Designing a minibinder against a PAD1/JAB1 protease

The target is a metal-dependent protease of the PAD1/JAB1 superfamily, from Methanosarcinales. Its binding site combines helices, a strand and adjoining loops.

Target sequence: MAFWRKKKQKERIWAIEEEALQFILEASRSTHPREFAGLLSAREGVITECILLPGTISSEMSAVLQLYMLPNIGYAGSVHSHPVPDTTPSEEDLALFSRTGSVHIIVGFPYTPDSWRCYDRAGNPRELEVVRTQA

Starting binder, 94 residues: DALKKVREVLDIMYDLIKKYSGLSDDELKELKKYKDELEKLFEQAIKNGIPIKIASRVVFSLFINKAFRIFRRSGIKARSLRRRLFRIYRRLFQ

In silico complex, binder last:
């Protein structure tokens, strides 16, 4: 498998699979009231998996940077939860977004399919389509 | 060694799914095949110099992602099992 060896190609991220979003929501609920954190993996511009982090993005920064340096993994960005409904990025979040990929998701309590926002590297809101899971 | 430990963890998760999920034999076979692919992926990662801790995070995360995808496709809620799988993951990296 070339998963570990090929150089990463830049891909425009336009969507997230419904199953990946549901996974993130479930992980967030399981972690509540602590913050959940993960890295987003994409294929052909669609987020399909989440790599779980046992801590926050900040506390796991060494692992995050190592994961981003892996060739051809398709890591596109980050996700974390807030234990409150507000999904506005903090100043710390914005600093991390600039270093951790092109797409960033914040999920807010109560972690429903409507309780999330997507941001670009600069922390500006952007759209991300939710698509059906492909076989 | 590291491969044996990864296989043991994947076996634990797989066995819990087999015992508690209600998946069909075909769905369990699909998951078992994927588990075997992940063990090979881990071995390749180690041979290519990827740190064990990093390769493990990827492999365990991908397994759990795949299991949840199969649960949803099959209409299986399995909420307690989902929480146990997250708990197993969190214990490994404390």
């Amino acid at each position: 498998m070339a998963f570990w060896r090929k150089k990463k190609q830049k891909e425009r991220i336009w969507a997230i699979e419904e199953e990946a979003l549901q996974f993130i929501l479930e992980a967030s609920r399981s972690t509540h009231p602590r913050e959940f954190a993960g890295l987003l993996s994409a294929r052909e511009g669609v987020i399909t998996e989440c790599i779980l982090l046992p801590g926050t993005i900040s506390s796991e920064m060494s692992a995050v940077l190592q994961l981003y340096m892996l060739p051809n993994i398709g890591y596109a960005g980050s996700v974390h939860s807030h234990p409150v409904p507000d999904t506005t990025p903090s100043e710390e979040d914005l600093a991390l977004f600039s270093r951790t990929g092109s797409v960033h998701i914040i999920v807010g309590f109560p972690y429903t399919p409507d309780s999330w926002r997507c941001y670009d590297r600069a922390g500006n809101p952007r759209e991300l389509e939710v698509v059906r899971t492909q076989a | 060694d590291a491969l044996k430990k990864v296989r043991e963890v994947l076996d634990i998760m797989y066995d819990l799914i087999k015992k508690y999920s209600g998946l069909s034999d075909d769905e369990l076979k699909e998951l078992k095949k994927y588990k075997d692919e992940l063990e090979k992926l881990f071995e390749q990662a180690i041979k290519n110099g990827i740190p064990i801790k990093i390769a493990s995070r990827v492999v365990f995360s991908l397994f759990i992602n795949k299991a949840f995808r199969i649960f949803r496709r099959s209409g299986i809620k399995a909420r307690s099992l989902r929480r146990r799988l997250f708990r197993i993951y969190r214990r490994l990296f404390q």

One target helix presents Glu19, Phe23, Glu26 and Ser30. Nearby, a strand runs from Glu49 to Leu52 and leads into Leu53 and Pro54, with Gln66 and Leu67 farther along. The binder meets this surface mainly with its third and fourth helices.

Nothing here was tested in a laboratory: all structures and effects on binding are a model's predictions. Each round mutates the parent sequence, meaning the best binder so far.

Round 1. What does Arg72Gln/Arg82Gln do? Binder Arg72, in helix 3, forms salt bridges with target Glu19 and Glu26, and Arg82, in helix 4, also pairs with Glu26.

Prediction: The variant ranks far lower, with no reliable binding geometry, and the starting sequence stays. Removing two positive charges from an acidic patch at once may be the cause.

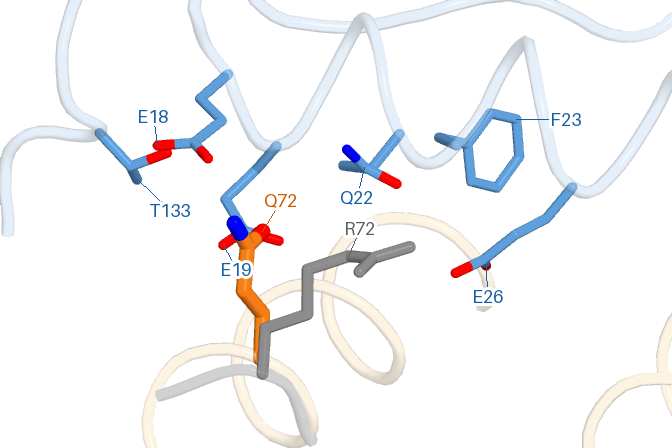
Arg72Gln near target Glu19, Gln22 and Glu26, with the old side chain gray, the new one orange and target residues blue. Dashes in these pictures mark polar contacts in a single prediction; the text follows the consensus of the predictions, so the two can differ.

Round 2. How does Arg69His/Tyr89Ala fare? Arg69, in helix 3, pairs with target Glu17, touches Glu19 and hydrogen-bonds to the Thr48 backbone. Tyr89, in helix 4, rests against target Leu52 and bonds to its backbone.

Prediction: It scores far below the parent sequence and is dropped. The binder cannot be placed with confidence. Histidine is shorter and mostly uncharged, and alanine lacks the ring, so either could be responsible.

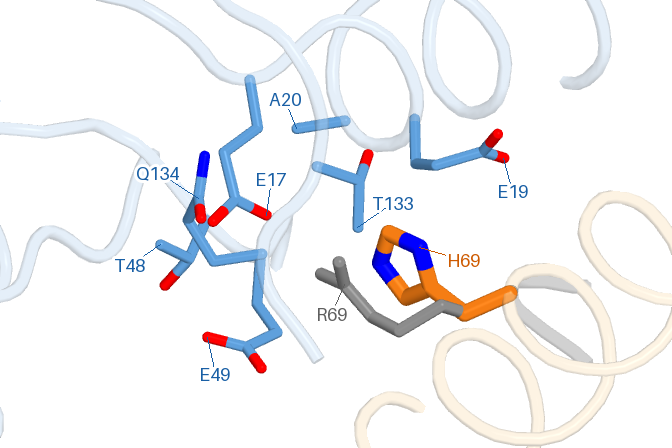
Arg69His beside target Glu17, Glu19 and Thr48.

Round 3. What about Ile54Gln/Arg79Glu? Ile54, in helix 3, lies against target Ala63 and Leu67, while Arg79, in helix 4, has no consistent partner.

Prediction: The pair ranks higher and becomes the parent sequence. Gln54 keeps the contact with Leu67 and hydrogen-bonds to target Gln66, suggesting that this spot suits a polar tip. Glu79 makes no lasting contact, though an indirect contribution is possible. Elsewhere, binder Ile64, Arg83 and Arg90 gain contacts, while Arg69 loses its backbone bond.

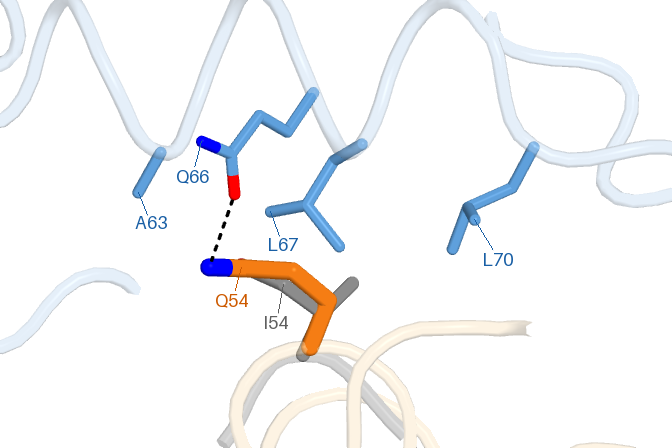
Ile54Gln among target Ala63, Gln66 and Leu67.

Round 4. What follows from Arg83Lys/Tyr89Phe, both in helix 4? Arg83 touches target Ser30, and Tyr89 covers Leu52 and Leu53 while bonding to the Leu52 backbone.

Prediction: These mutations are predicted to strengthen binding, and both are kept. Lys83 still touches Ser30. Phe89 gives up the hydrogen bond but contacts target Leu52, Leu53 and Pro54, and binder Arg57 and Val58 settle against Ile51. On this nonpolar patch the ring probably matters more than the hydroxyl, although Lys83 may share the credit.

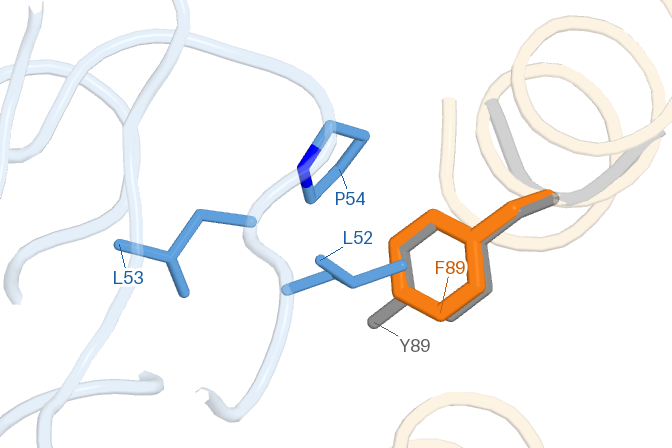
Tyr89Phe against target Leu52, Leu53 and Pro54.

Round 5. Where does Ser61Thr/Arg90Asn lead? Ser61, in helix 3, fits against target Ile51 and Leu52 and bonds to the Leu52 backbone. Arg90, in helix 4, touches target Pro54 and the like-charged Arg34.

Prediction: The variant ranks worse and is set aside. The binder docks differently, with Thr61 touching Leu52 through Pro54 without the backbone bond, and Asn90 bonding to Arg34. Threonine's extra methyl may crowd the strand, outweighing any relief of charge repulsion.

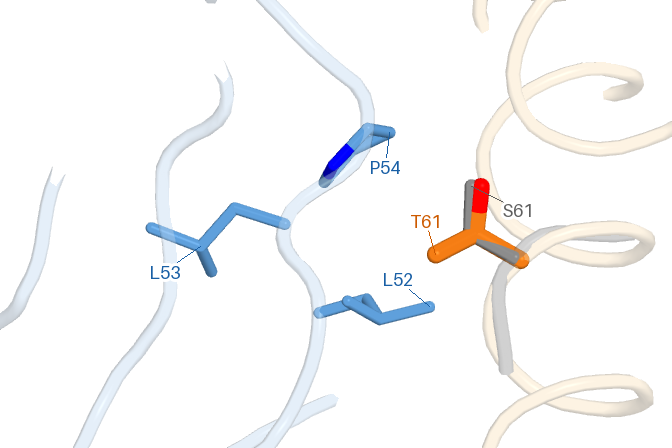
Ser61Thr near target Leu52, Leu53 and Pro54.

Round 6. And Ser61Thr/Asn65Phe? Like Ser61, Asn65 bonds from helix 3 to the target strand's backbone, in its case at Cys50. It also touches Phe23 and Glu49.

Prediction: The pair is predicted to be strongly deleterious and is discarded. No dependable arrangement emerges. Phenylalanine's side chain cannot hydrogen-bond, so with Thr61 present both links to the strand may be gone.

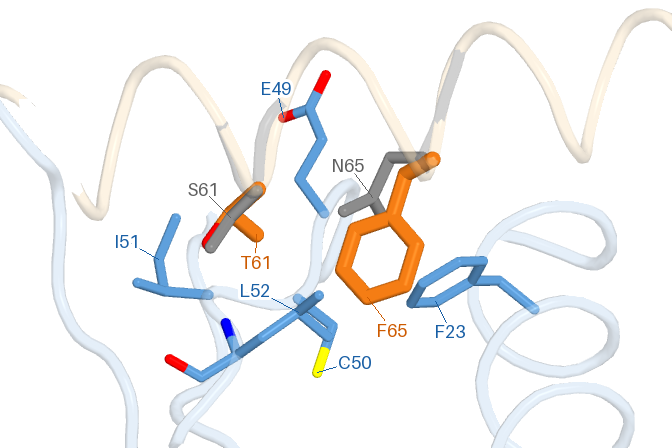
Asn65Phe and Ser61Thr beside target Phe23 and the strand from Glu49 to Leu52.

Round 7. How does the binder respond to Arg69Val/Lys83Ser? Arg69 pairs with target Glu17 and lies on Glu19, while Lys83 touches Ser30.

Prediction: It ranks far lower, its position on the target is uncertain, and the parent sequence stands. Valine can offer the glutamates no charge, a plausible cost, though shortening Lys83 may also matter.

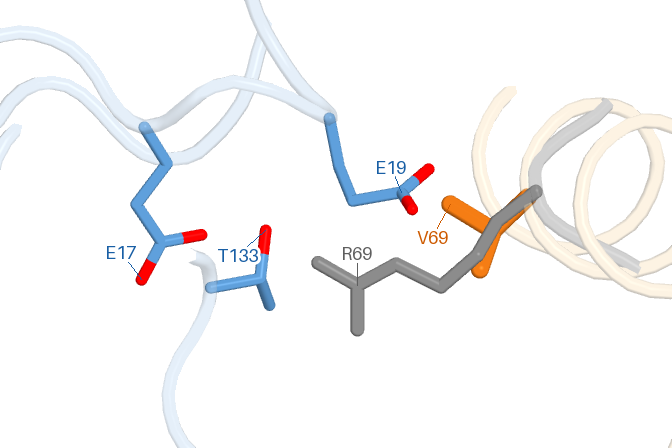
Arg69Val near target Glu17 and Glu19.

Round 8. What comes of Leu62Ile/Arg90Gln? Leu62, in helix 3, leans on target Glu49, and Arg90 lies against Arg34 and Pro54.

Prediction: This variant scores far below the parent sequence and goes no further. Ile62 has no stable contact, and Gln90 bonds to target Ser30 and Thr31 instead of reaching Pro54. Binder Gln54, Ser61 and Asn65 each lose some packing. The new hydrogen bonds apparently do not make up for these losses.

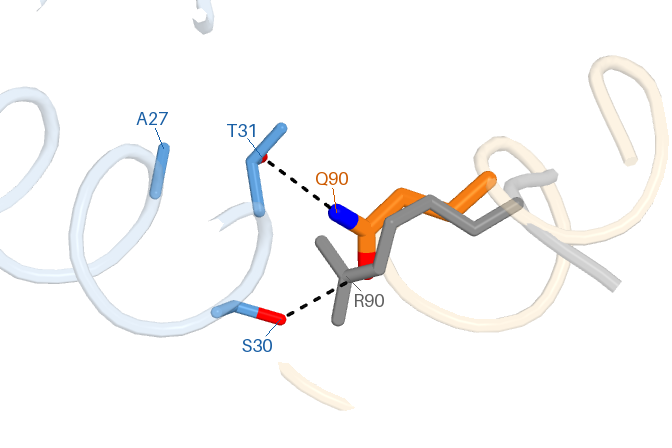
Arg90Gln near target Ala27, Ser30 and Thr31.

Round 9. What is the effect of Asn65Gly/Arg69Glu? Asn65 holds the target's Cys50 backbone, and Arg69 faces its Glu17 and Glu19.

Prediction: The pair is predicted to weaken binding greatly and is not kept. In a different docking arrangement, Gly65 only grazes target Leu52, and Glu69 sits near the like-charged Glu49. The lost backbone bond and the charge reversal probably both count, and glycine may also loosen the helix.

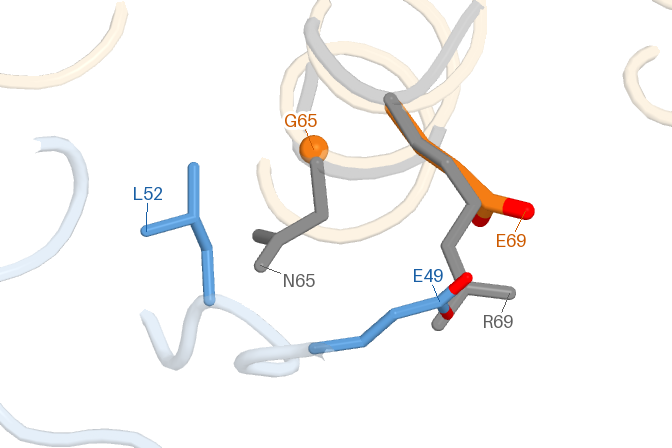
Arg69Glu and Asn65Gly near target Glu49 and Leu52.

Round 10. How about Arg69Gln/Arg90Phe? These arginines sit in opposite surroundings, Arg69 by target Glu17 and Glu19, and Arg90 by Arg34 and Pro54.

Prediction: The variant ranks far worse, leaving the parent sequence in place. The binder adopts another orientation, where Gln69 scarcely reaches target Glu49 and Phe90 nestles among Ala27, Ser30, Thr31 and Phe36. That added packing does not seem to compensate for the vanished salt bridge and Pro54 contact.

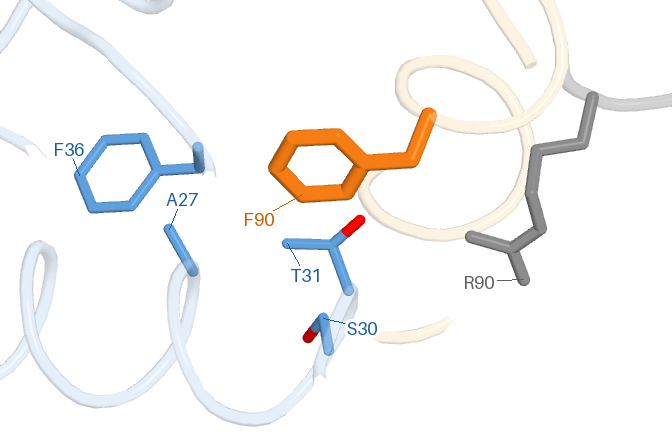
Arg90Phe among target Ala27, Ser30, Thr31 and Phe36.

Round 11. What happens with Asn65Phe/Arg72Tyr? Asn65 bonds to the target strand. Arg72 pairs with target Glu19 and Glu26, touches Gln22 and bonds to the Glu19 backbone.

Prediction: It ranks far lower and is dropped. Phe65 contacts target Ala20, Phe23, Thr48 and Glu49 but makes no backbone bond. Tyr72 bonds to Glu18 without replacing the salt bridges, and binder Gln54 loses its bond to Gln66. The rings seem poor substitutes for those polar links.

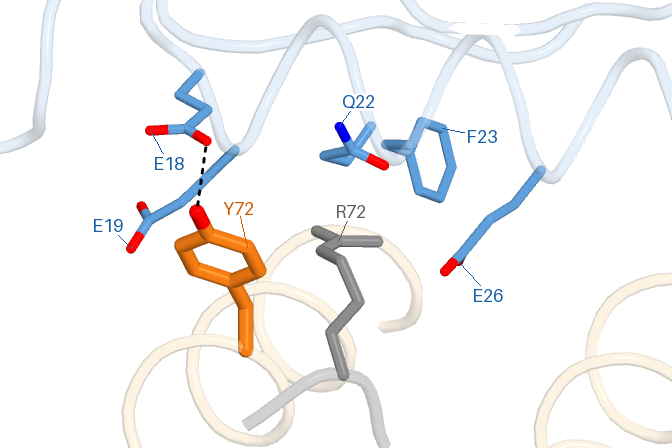
Arg72Tyr near target Glu18, Glu19 and Glu26.

Round 12. What does Arg72Asn/Phe86Leu bring? Arg72 spans target Glu19 and Glu26, while Phe86, in helix 4, covers Ala27, Ser30, Thr31 and Leu52.

Prediction: The pair is predicted to be roughly neutral, so the parent sequence stays. Asn72 only brushes the target helix, and Leu86 keeps just Ala27. Binder Arg82 loses its salt bridge, while Arg69 regains its bond to the Thr48 backbone. The contacts do not explain why so much loss is tolerated, but Arg72 is evidently replaceable in this setting.

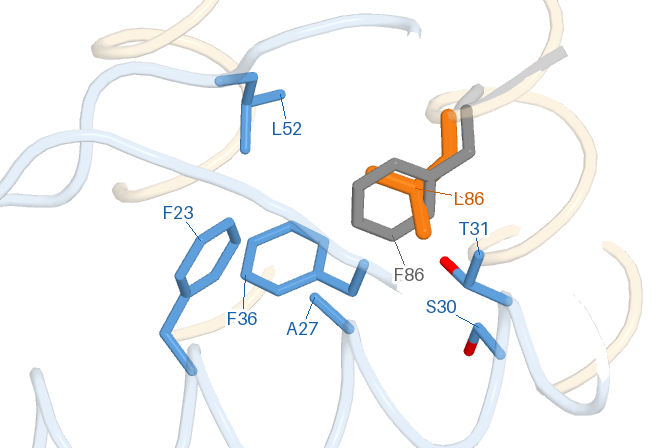
Phe86Leu near target Phe23, Ala27, Ser30 and Leu52.

Round 13. How does Phe89Ile/Arg90Gly compare? Phe89 lies across target Leu52, Leu53 and Pro54, and Arg90 touches Pro54 and Arg34.

Prediction: It scores far below the parent sequence and is discarded. The binder shifts, Ile89 keeps only Leu52, and Gly90 has no lasting contact. Shrinking both side chains probably weakens the hold of helix 4 on this loop, and glycine may destabilize the helix itself.

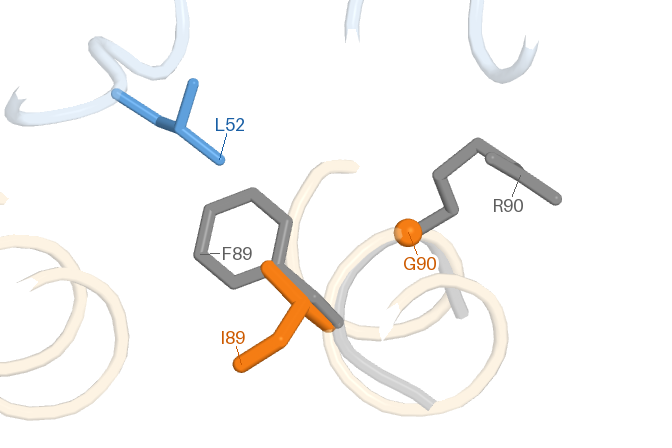
Phe89Ile and Arg90Gly with target Leu52.

Round 14. What about Ile64Val/Asn65Gln? Ile64, in helix 3, contacts target Phe23 and Leu52, next to Asn65 and its bond to Cys50.

Prediction: The variant ranks lower and is not carried forward. Gln65 preserves the backbone bond, but Val64 hardly reaches Phe23. The binder slides, and its Gln54 leaves target Gln66. Thinner nonpolar packing or the longer amide could each account for the decline.

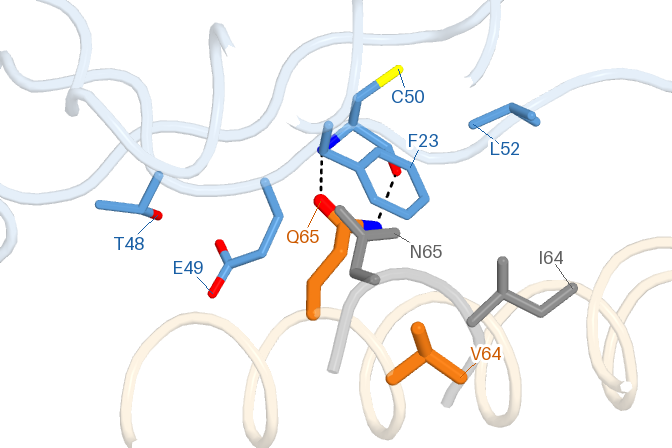
Asn65Gln and Ile64Val near target Phe23, Cys50 and Leu52.

Round 15. Where does Asn65Pro/Arg72Lys land? Asn65 ties helix 3 to the target's Cys50, and Arg72 ties it to Glu19 and Glu26.

Prediction: It ranks far worse, yields no trustworthy placement and is dropped. Since lysine keeps the charge and asparagine was tolerated at 72, proline is the likelier cause: it tends to kink helices and cannot donate the bond to Cys50.

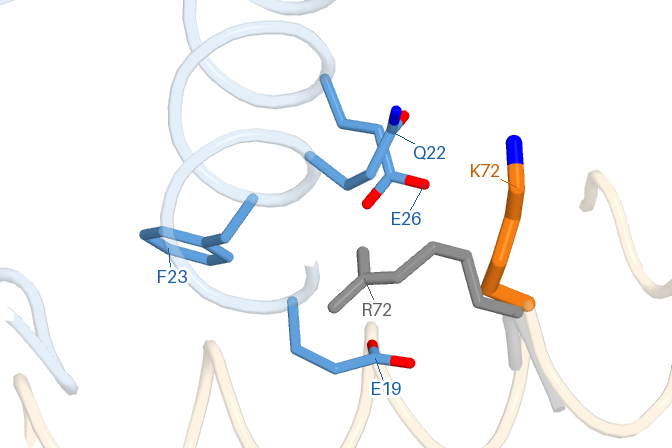
Arg72Lys near target Glu19, Gln22 and Glu26.

Round 16. What results from Leu62Arg/Phe86Leu? Leu62 rests on the acidic target Glu49, and Phe86 covers Ala27, Ser30, Thr31 and Leu52.

Prediction: The pair is predicted to be beneficial and becomes the parent sequence. Arg62 still lies against Glu49 and adds a salt bridge, while Leu86 contacts Ala27 and Leu52. Binder Phe68 now reaches Ala27, and Glu79 bonds to Ser30. The new charge pair is an attractive explanation, but Leu86 may help too, having possibly offset a loss in round 12.

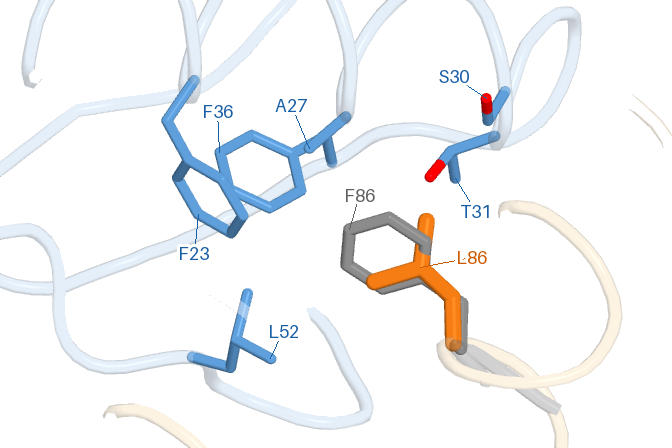
Phe86Leu beside target Ala27, Ser30, Thr31 and Leu52.

The best design carries Ile54Gln/Leu62Arg/Arg79Glu/Arg83Lys/Phe86Leu/Tyr89Phe. It ranks far higher than the start, and its interface is predicted with confidence.

Final binder: DALKKVREVLDIMYDLIKKYSGLSDDELKELKKYKDELEKLFEQAIKNGIPIKQASRVVFSRFINKAFRIFRRSGIKAESLRKRLLRIFRRLFQ

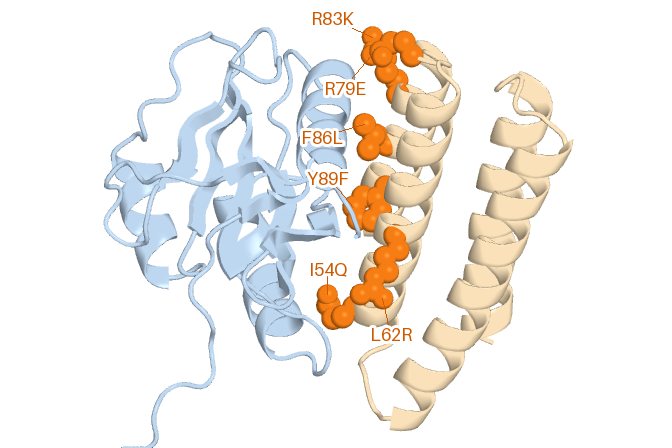
The final complex, with the target pale blue, the binder pale orange and side chains that differ from the start as orange spheres.

What does this target want? Because mutations came in pairs, single positions are judged by inference. The predictions favor small polar side chains, Ser61 and Asn65, bonding to the target backbone at Leu52 and Cys50. Around them they favor nonpolar packing: binder Ile64 and Phe68 on target Phe23, Leu86 on Ala27 and Leu52, and the Phe89 ring across Leu52 to Pro54.

The preferred design also meets target glutamates with arginines, placing binder Arg62 at Glu49, Arg69 at Glu19, and Arg72 and Arg82 at Glu26, although the Arg72 and Arg82 salt bridges proved dispensable in one variant. Binder Gln54 supplies a polar partner for target Gln66, and Arg90 covers Pro54 despite the nearby Arg34.

Every variant that replaced Ser61, Asn65, Arg69 or Arg90 ranked lower. The predictions therefore argue against crowding the strand, removing the positive charge at 69, shrinking the side chains at 64, 89 or 90, and putting glycine or proline into the binding helices.